Student: The target is ubiquitin-conjugating enzyme E2 C, with this sequence: MAQNFNPFVEQVPENVKQAESSKKVSNDNHAVTKRLHKELMTLMMSEDKSISAFPEGDNLFKWVGTIMGPKDTVYESLKYKLSLQFPNSYPYAAPVVKFITPCFHPNVDTSGNICLDILKEKWSALYDVRTILLSIQALLGEPNTRSPLNTTAADKWKKKEEYKKLVLESYKEV

The starting design is a 75-residue minibinder: MSEDAIIDFQLEKVKDAMKFFKLLKENGYGGDDDDDDDDSYFSEDFIEKALKSLEKQYRKLKKERRRRRRRRRRQ

In silico complex, binder last:
């Protein structure tokens, strides 16, 4: 009758798979470095008009990112710097991303920590620095006020003039 | 805002990139304690090509900024 229960892979070269697995484990730092170099080249050569990122000094695993505030938001024309710290398991684990420039926003705390799902439980190895920066830029204009890190900012969000004043008072260009 | 702010942002971006690669060229690589070539993709050839490309971008952006400043003064 039906014999579709045998998903045998009978002629797969096992020595090739074992060698690749062994090499991948021993080369993880090289793979992360290769990935970060590629991302850096892409960002440098891109015509992105509102985001950039570069390693801080001689440390390839720590970058400074820059985003312009989105148009038609209180952040428009403001420039924010962020730190990105990459783990050895990048891109399979998200980098730690924090605001360096003080940012008054419902999902950013006073230490610069950011509450954004793609940096935590929704991280995907398919994401990259560009996606991270664009997502944070979008978050500035579309806060999640249900579970804020900054309750004052969340309470003031709908009071545009007062909110704008607080954003500008908090802002210190770095 | 505008296009002038965007050009200024892009100029800063290119300047930062050039500064980074000049530092790598002067110090070899951007590695940590390891100066072994195995851990770096920043060959001298790559650094040189990147700097050449960035210098071209810089000149184009500065030319565009001068052109836009002249137009604003005429208005």
């Amino acid at each position: 009758m039906a014999q579709n229960f045998n998903p045998f892979v009978e002629q797969v070269p096992e020595n090739v798979k074992q060698a690749e697995s062994s090499k991948k484990v021993s080369n993880d730092n090289h793979a992360v470095t290769k990935r970060l170099h590629k991302e850096l080249m892409t960002l440098m050569m891109s015509e992105d008009k509102s985001i950039s990122a570069f390693p801080e000094g001689d440390n390839l695993f720590k970058w400074v990112g820059t985003i312009m505030g989105p148009k038609d938001t209180v952040y428009e024309s403001l420039k924010y710097k962020l730190s990105l710290q990459f783990p050895n398991s990048y891109p399979y684990a998200a980098p730690v991303v924090k605001f360096i420039t003080p940012c008054f926003h419902p999902n950013v705390d006073t230490s610069g920590n950011i509450c954004l799902d793609i940096l935590k439980e929704k991280w995907s190895a398919l994401y990259d620095v560009r996606t991270i920066l664009l997502s944070i830029q979008a978050l500035l204009g579309e806060p999640n006020t249900r579970s804020p890190l900054n309750t004052t900012a969340a309470d003031k969000w709908k009071k545009k003039e007062e909110y704008k004043k607080l954003v500008l008072e908090s802002y210190k260009e770095v | 805002m505008s296009e002038d702010a965007i050009i200024d942002f892009q100029l800063e971006k290119v300047k930062d990139a050039m500064k980074f690669f000049k530092l790598l060229k002067e110090n070899g690589y951007g590695g940590d304690d390891d100066d072994d070539d195995d851990d770096s993709y920043f060959s001298e050839d790559f650094i040189e090509k990147a700097l050449k490309s960035l210098e071209k971008q810089y000149r184009k952006l500065k030319k565009e900024r001068r052109r836009r400043r002249r137009r604003r003064r005429r208005q």

How does it sit on the target?

Tutor: The complexes are computer models and the binding outcomes are predictions from them, so nothing here is measured. The binder's first helix lies across target strands, a loop and a helix. Its I6 meets target K49, F9 rests against target K49, S50, I51, T66 and M68, and E12 forms a salt bridge with target K79. Binder K13 hydrogen-bonds to the backbone of target S46 and, like D16 and A17, touches target F54. Binder F20 meets target L40 and P55, and F21 meets target M44.

In the binder's loop, Y41 and F42 touch target H37. In its second helix, F46 touches target M41.

Student: Does the binder mutation S2F help or hurt?

Tutor: It is predicted to help. This first-helix serine has no lasting contact, whereas phenylalanine reaches target M68, K71 and E76, probably covering nonpolar surface that serine cannot. The pose also shifts: binder I6 gains target M68, Q10 gains target K49, K13 trades its backbone hydrogen bond from target S46 to I51, and E12 loses its salt bridge. This mutant becomes the working design, on which further mutations are made.

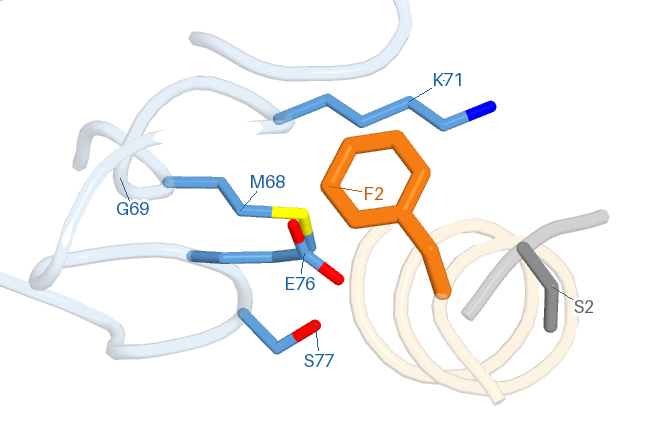
S2F is shown near target M68, K71 and E76, with the old side chain gray, the new one orange and target residues blue. Each close-up shows one of several predicted models, with close polar atoms joined by dashes; the text counts only contacts that most of the models share.

Student: Give me a verdict on F21L: tighter, looser or the same binding?

Tutor: Tighter, as modelled. Both side chains touch target M44 from the first helix, and binder A50 gains a contact with target M45. The smaller leucine may let the helices settle more comfortably while keeping the contact hydrophobic. F21L joins the working design.

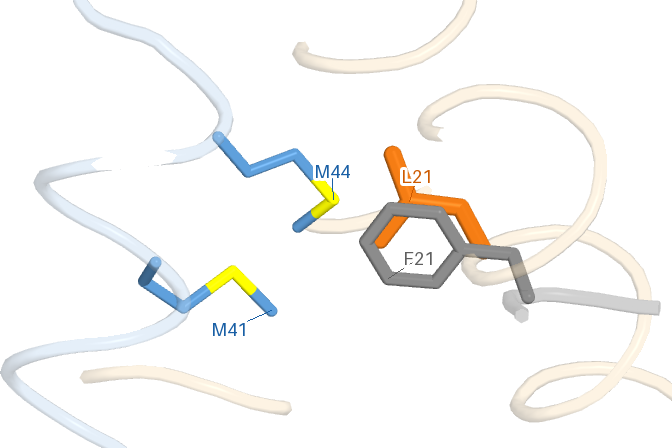
F21L is shown beside target M41 and M44.

Student: What is the expected effect of K13M?

Tutor: It is expected to diminish binding. In the working design, the lysine hydrogen-bonds to the backbones of target S46, D48 and I51, and to the S46 side chain. Methionine still touches target S52 but has no amino group to donate those bonds, which likely explains the loss. Binder A50 and L54 also part from target M45.

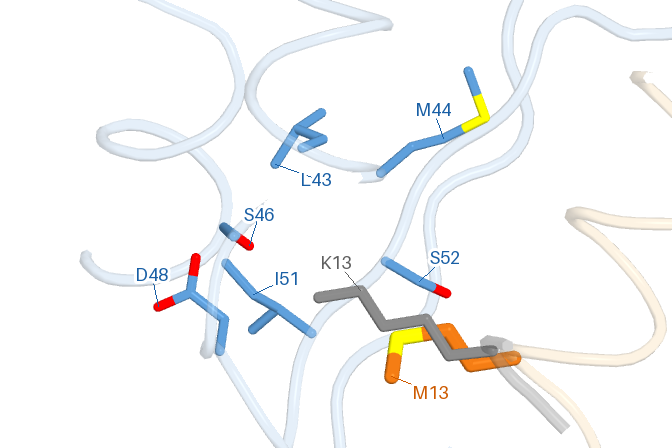
K13M is shown among target S46, D48, I51 and S52.

Student: Is the F9Y mutant a better binder, a worse one or equivalent?

Tutor: A far worse binder, by prediction. The phenylalanine nestles among target K49, S50, I51, S52, T66, M68 and K79. With tyrosine, the binder has no reliable placement, so its contacts are unknown. The site may have neither room nor a hydrogen-bond partner for the added hydroxyl.

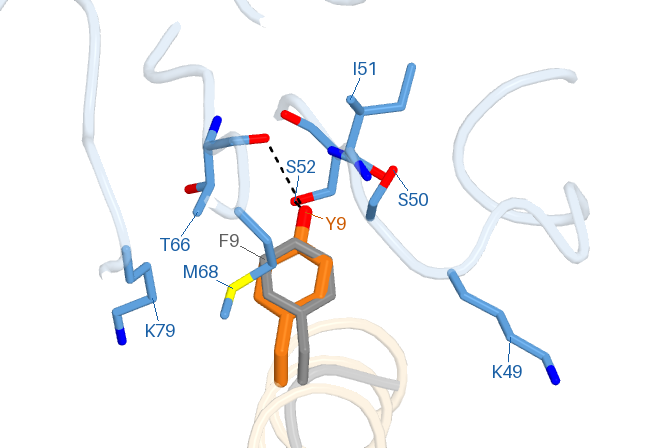
F9Y is shown with target S50, T66, M68 and K79.

Student: Is Q10G good or bad for binding?

Tutor: Neither, in the prediction. Glutamine leans against target K49 from the first helix, while glycine only grazes it. Binder K13 loses a hydrogen bond to target S46, but binder Q57 gains target M45 and E47, and binder L61 reaches target K49. These changes may offset each other. The working design keeps Q10.

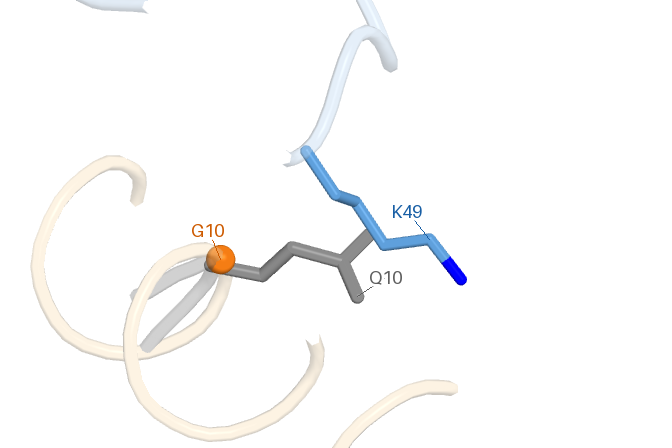
Q10G is shown next to target K49.

Student: Would the F9E mutant bind better or worse than the working design?

Tutor: Far worse, as computed. Again, no trustworthy pose emerges. Glutamate removes the ring that lies against target I51, T66 and M68, and burying its charge is probably costly, even with target K49 and K79 nearby.

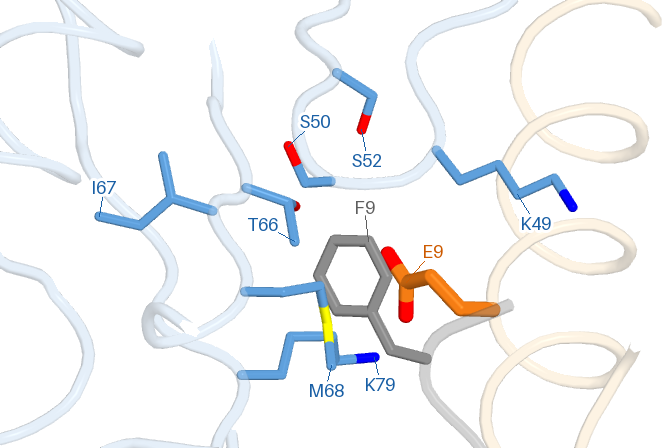
F9E is shown with target K49, T66, M68 and K79.

Student: Does A50S help or hurt?

Tutor: Neither, by prediction. Alanine and serine both touch target M45 from the second helix, so a small side chain seems to serve with or without a hydroxyl. Alanine stays.

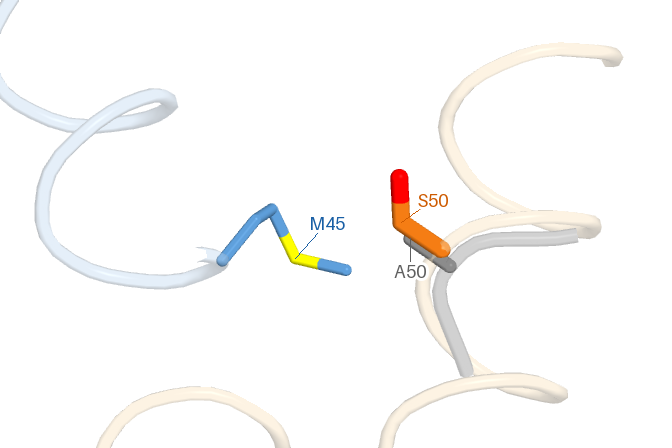
A50S is shown beside target M45.

Student: And K13G: tighter, looser or the same?

Tutor: Looser, in the model. Glycine only brushes target F54, and the lysine's hydrogen bonds to target S46, D48 and I51 vanish. Glycine may also destabilize the helix, but the missing bonds are the explanation it shares with methionine.

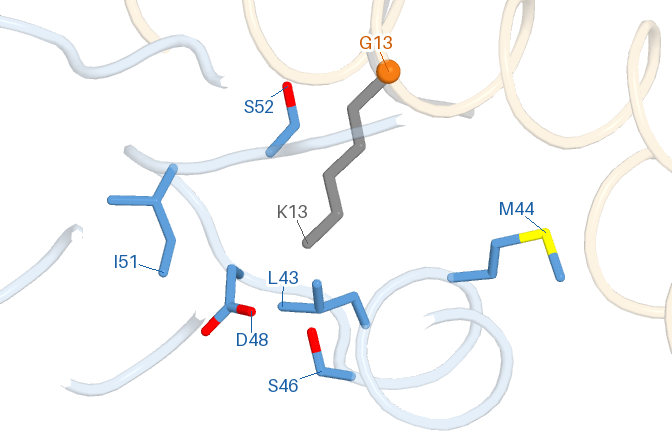
K13G is shown among target S46, D48, I51 and S52.

Student: What should I expect from A17F?

Tutor: Expect diminished binding. This first-helix alanine faces target M44 and F54. Phenylalanine keeps both and adds target L40 and L43, while target F54 loses binder D16 and gains binder F20. The ring may crowd a closely fitting spot, so touching more residues need not mean fitting better.

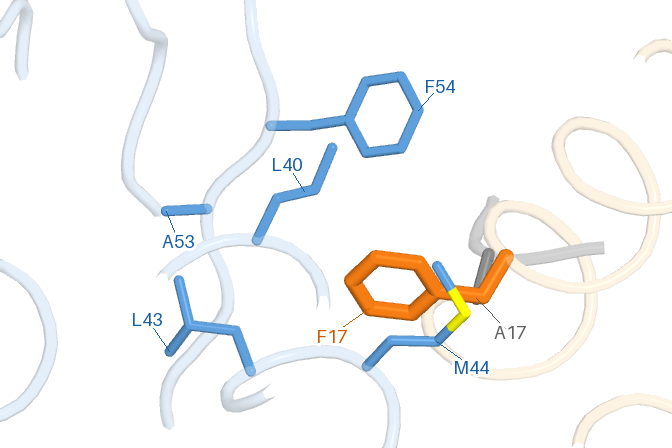
A17F is shown with target L40, L43, M44 and F54.

Student: How do you rate D37W: better binder, worse or equivalent?

Tutor: Equivalent, as computed. The aspartate in the binder's loop has no persistent partner, while tryptophan reaches target H37. A contact from a presumably flexible loop may be worth little, and the mutation is not kept.

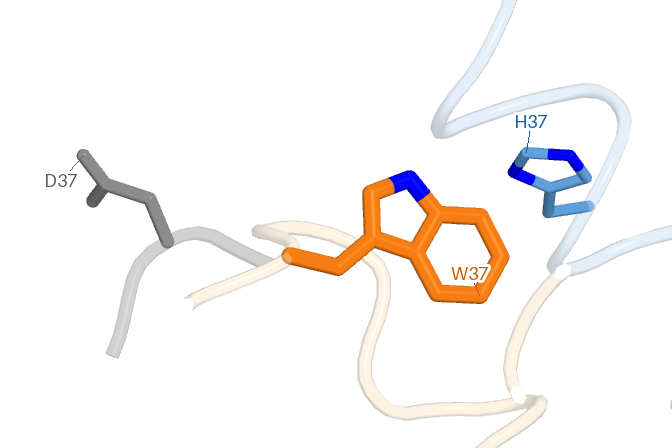
D37W is shown near target H37, with the old binder laid onto the new pose.

Student: Good or bad for binding: F42W?

Tutor: The prediction is neither. Phenylalanine in this loop position touches target H37 and M41, and tryptophan adds target L40. There seems to be room for the larger ring but no reward for it, so F42 stays.

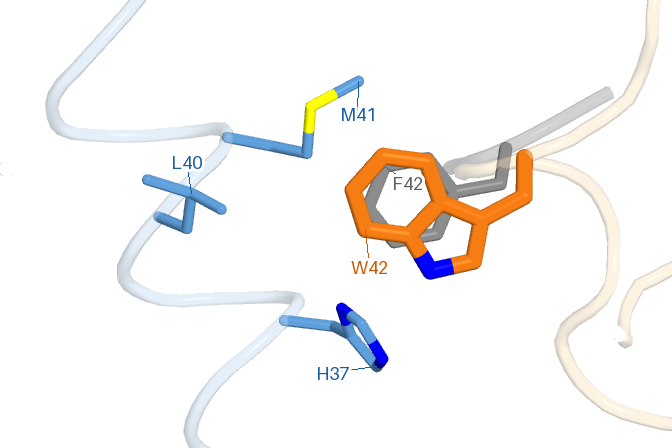
F42W is shown beside target H37, L40 and M41.

Student: Would the Q57K mutant bind better or worse than the working design?

Tutor: Better, according to the model. The second-helix glutamine has no stable contact, and lysine only skims target S46 and E47, so direct contacts explain little. Its positive charge may be drawn to the acidic target E47 and D48. Q57K joins S2F and F21L in the working design.

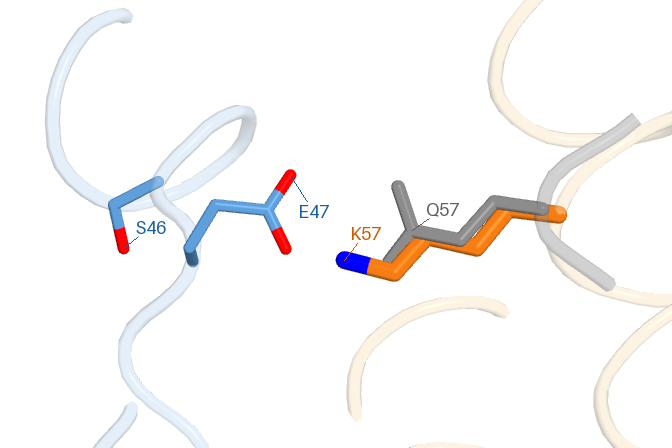
Q57K is shown near target S46 and E47.

Student: On this working design, does K13M help or hurt?

Tutor: It is predicted to hurt greatly. Here the lysine hydrogen-bonds to target S46 and the backbones of target L43 and D48. Methionine merely rests against target I51 and S52, and binder A5 loses target S77. The lysine's exact partners vary between designs, but its polar tip seems important in each.

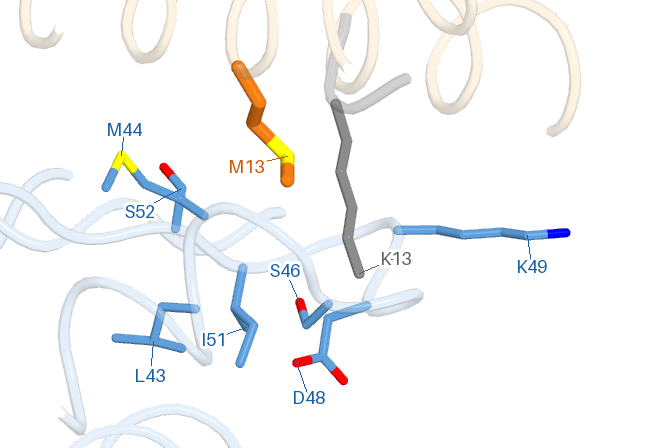
K13M is shown among target L43, S46, D48, I51 and S52.

Student: What is the verdict on F42V: tighter, looser or the same?

Tutor: The same, as modelled. Valine gives up the ring's contacts with target H37 and M41, while binder Y29 picks up target H37. Either that compensates or the ring contributes little. The working design is unchanged.

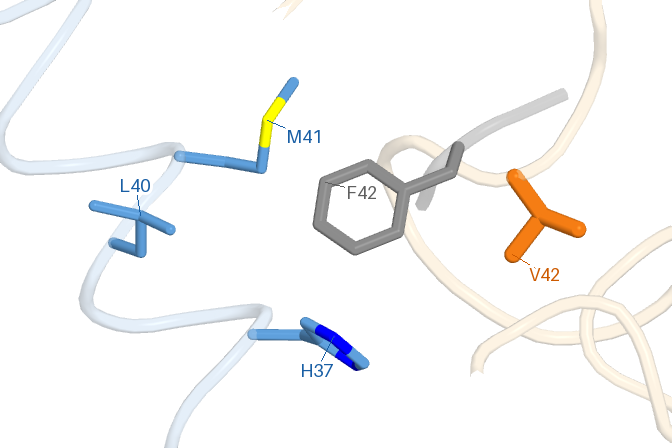
F42V is shown with target H37, L40 and M41.

Student: What effect is expected from F42P?

Tutor: It is expected to have essentially none. Proline keeps target M41 but loses H37, and binder F20 gains target F54. Since tryptophan, valine and proline are all tolerated, this loop position appears undemanding. F42 remains.

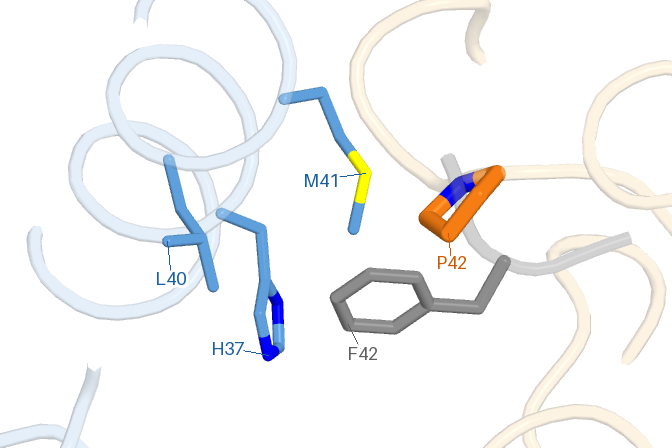
F42P is shown near target H37, L40 and M41.

Student: Does S40N make a better binder, a worse one or an equivalent one?

Tutor: An equivalent one, by prediction. Neither serine nor asparagine holds a contact with the target, so this probably just exchanges one exposed polar loop residue for another. It is not carried forward.

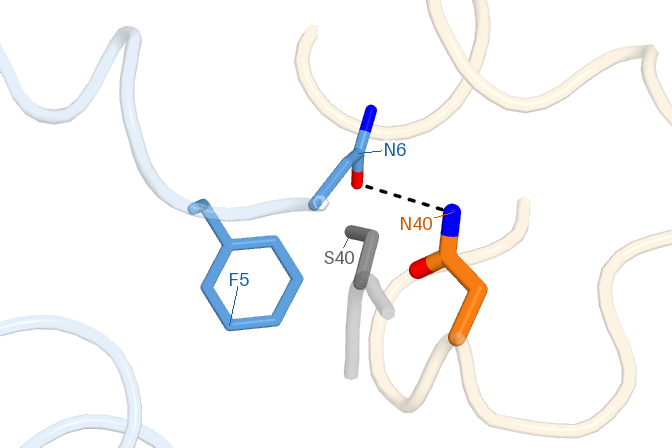
S40N is shown with target F5 and N6.

Student: Is Q10M good or bad for binding?

Tutor: Very bad, in the prediction. Methionine touches target K49 just as glutamine does. Elsewhere, binder K13 switches a backbone hydrogen bond from target L43 to S46, and binder F20 loses target M44. Glycine is tolerated here in an earlier working design, so the trouble may lie in something methionine introduces. The contacts do not explain so large a drop.

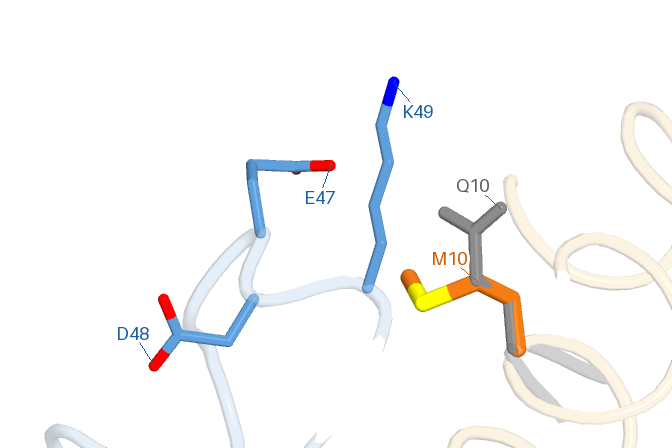
Q10M is shown beside target E47, D48 and K49.

Student: Would the A17I mutant bind better or worse than the working design?

Tutor: Worse, as computed. Isoleucine touches target M44 and F54 as alanine does, but binder K13 loses its hydrogen bonds to target L43 and S46. As with phenylalanine, extra bulk may disturb the seating of the first helix. Alanine stays.

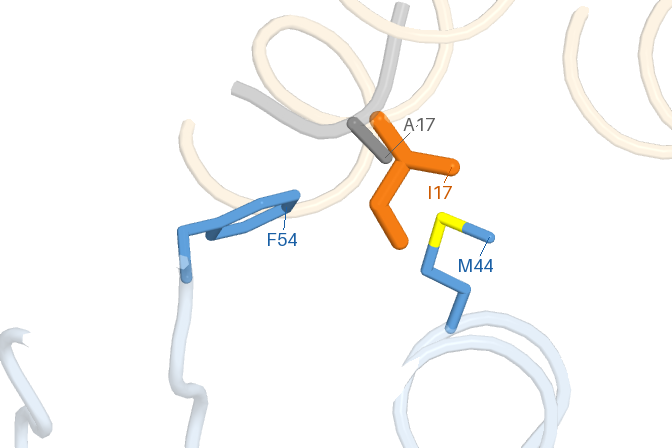
A17I is shown with target M44 and F54.

Student: Which design comes out best overall?

Tutor: The one carrying S2F, F21L and Q57K. It is predicted to bind far better than the starting design, and its interface is modelled with confidence.

Its sequence is: MFEDAIIDFQLEKVKDAMKFLKLLKENGYGGDDDDDDDDSYFSEDFIEKALKSLEKKYRKLKKERRRRRRRRRRQ

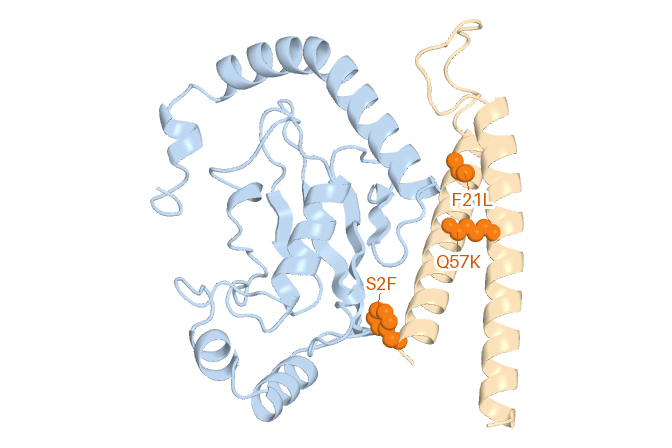
The whole final complex is shown with the target pale blue, the binder pale orange and the side chains from S2F, F21L and Q57K as orange spheres.

Student: So what does this target want from a binder?

Tutor: The predictions favor an interface carried by the binder's first helix. They favor phenylalanine at position 9, against target I51, T66 and M68, and lysine at 13, donating hydrogen bonds around target S46 and D48. They also prefer an aromatic ring at 2 near target M68, a small alanine at 17 against target M44 and F54, and leucine over phenylalanine at 21. Binder F20 and the E12 salt bridge to target K79 also feature in the final model, though no mutation tests them.

On the binder's second helix, lysine at 57 is favored near the target's acidic loop residues, while 50 accepts alanine or serine. The mutations at binder loop positions 37, 40 and 42 make little predicted difference. What the predictions warn against is a hydroxyl or negative charge at 9, methionine at 10, loss of the amino group at 13, and bulk at 17.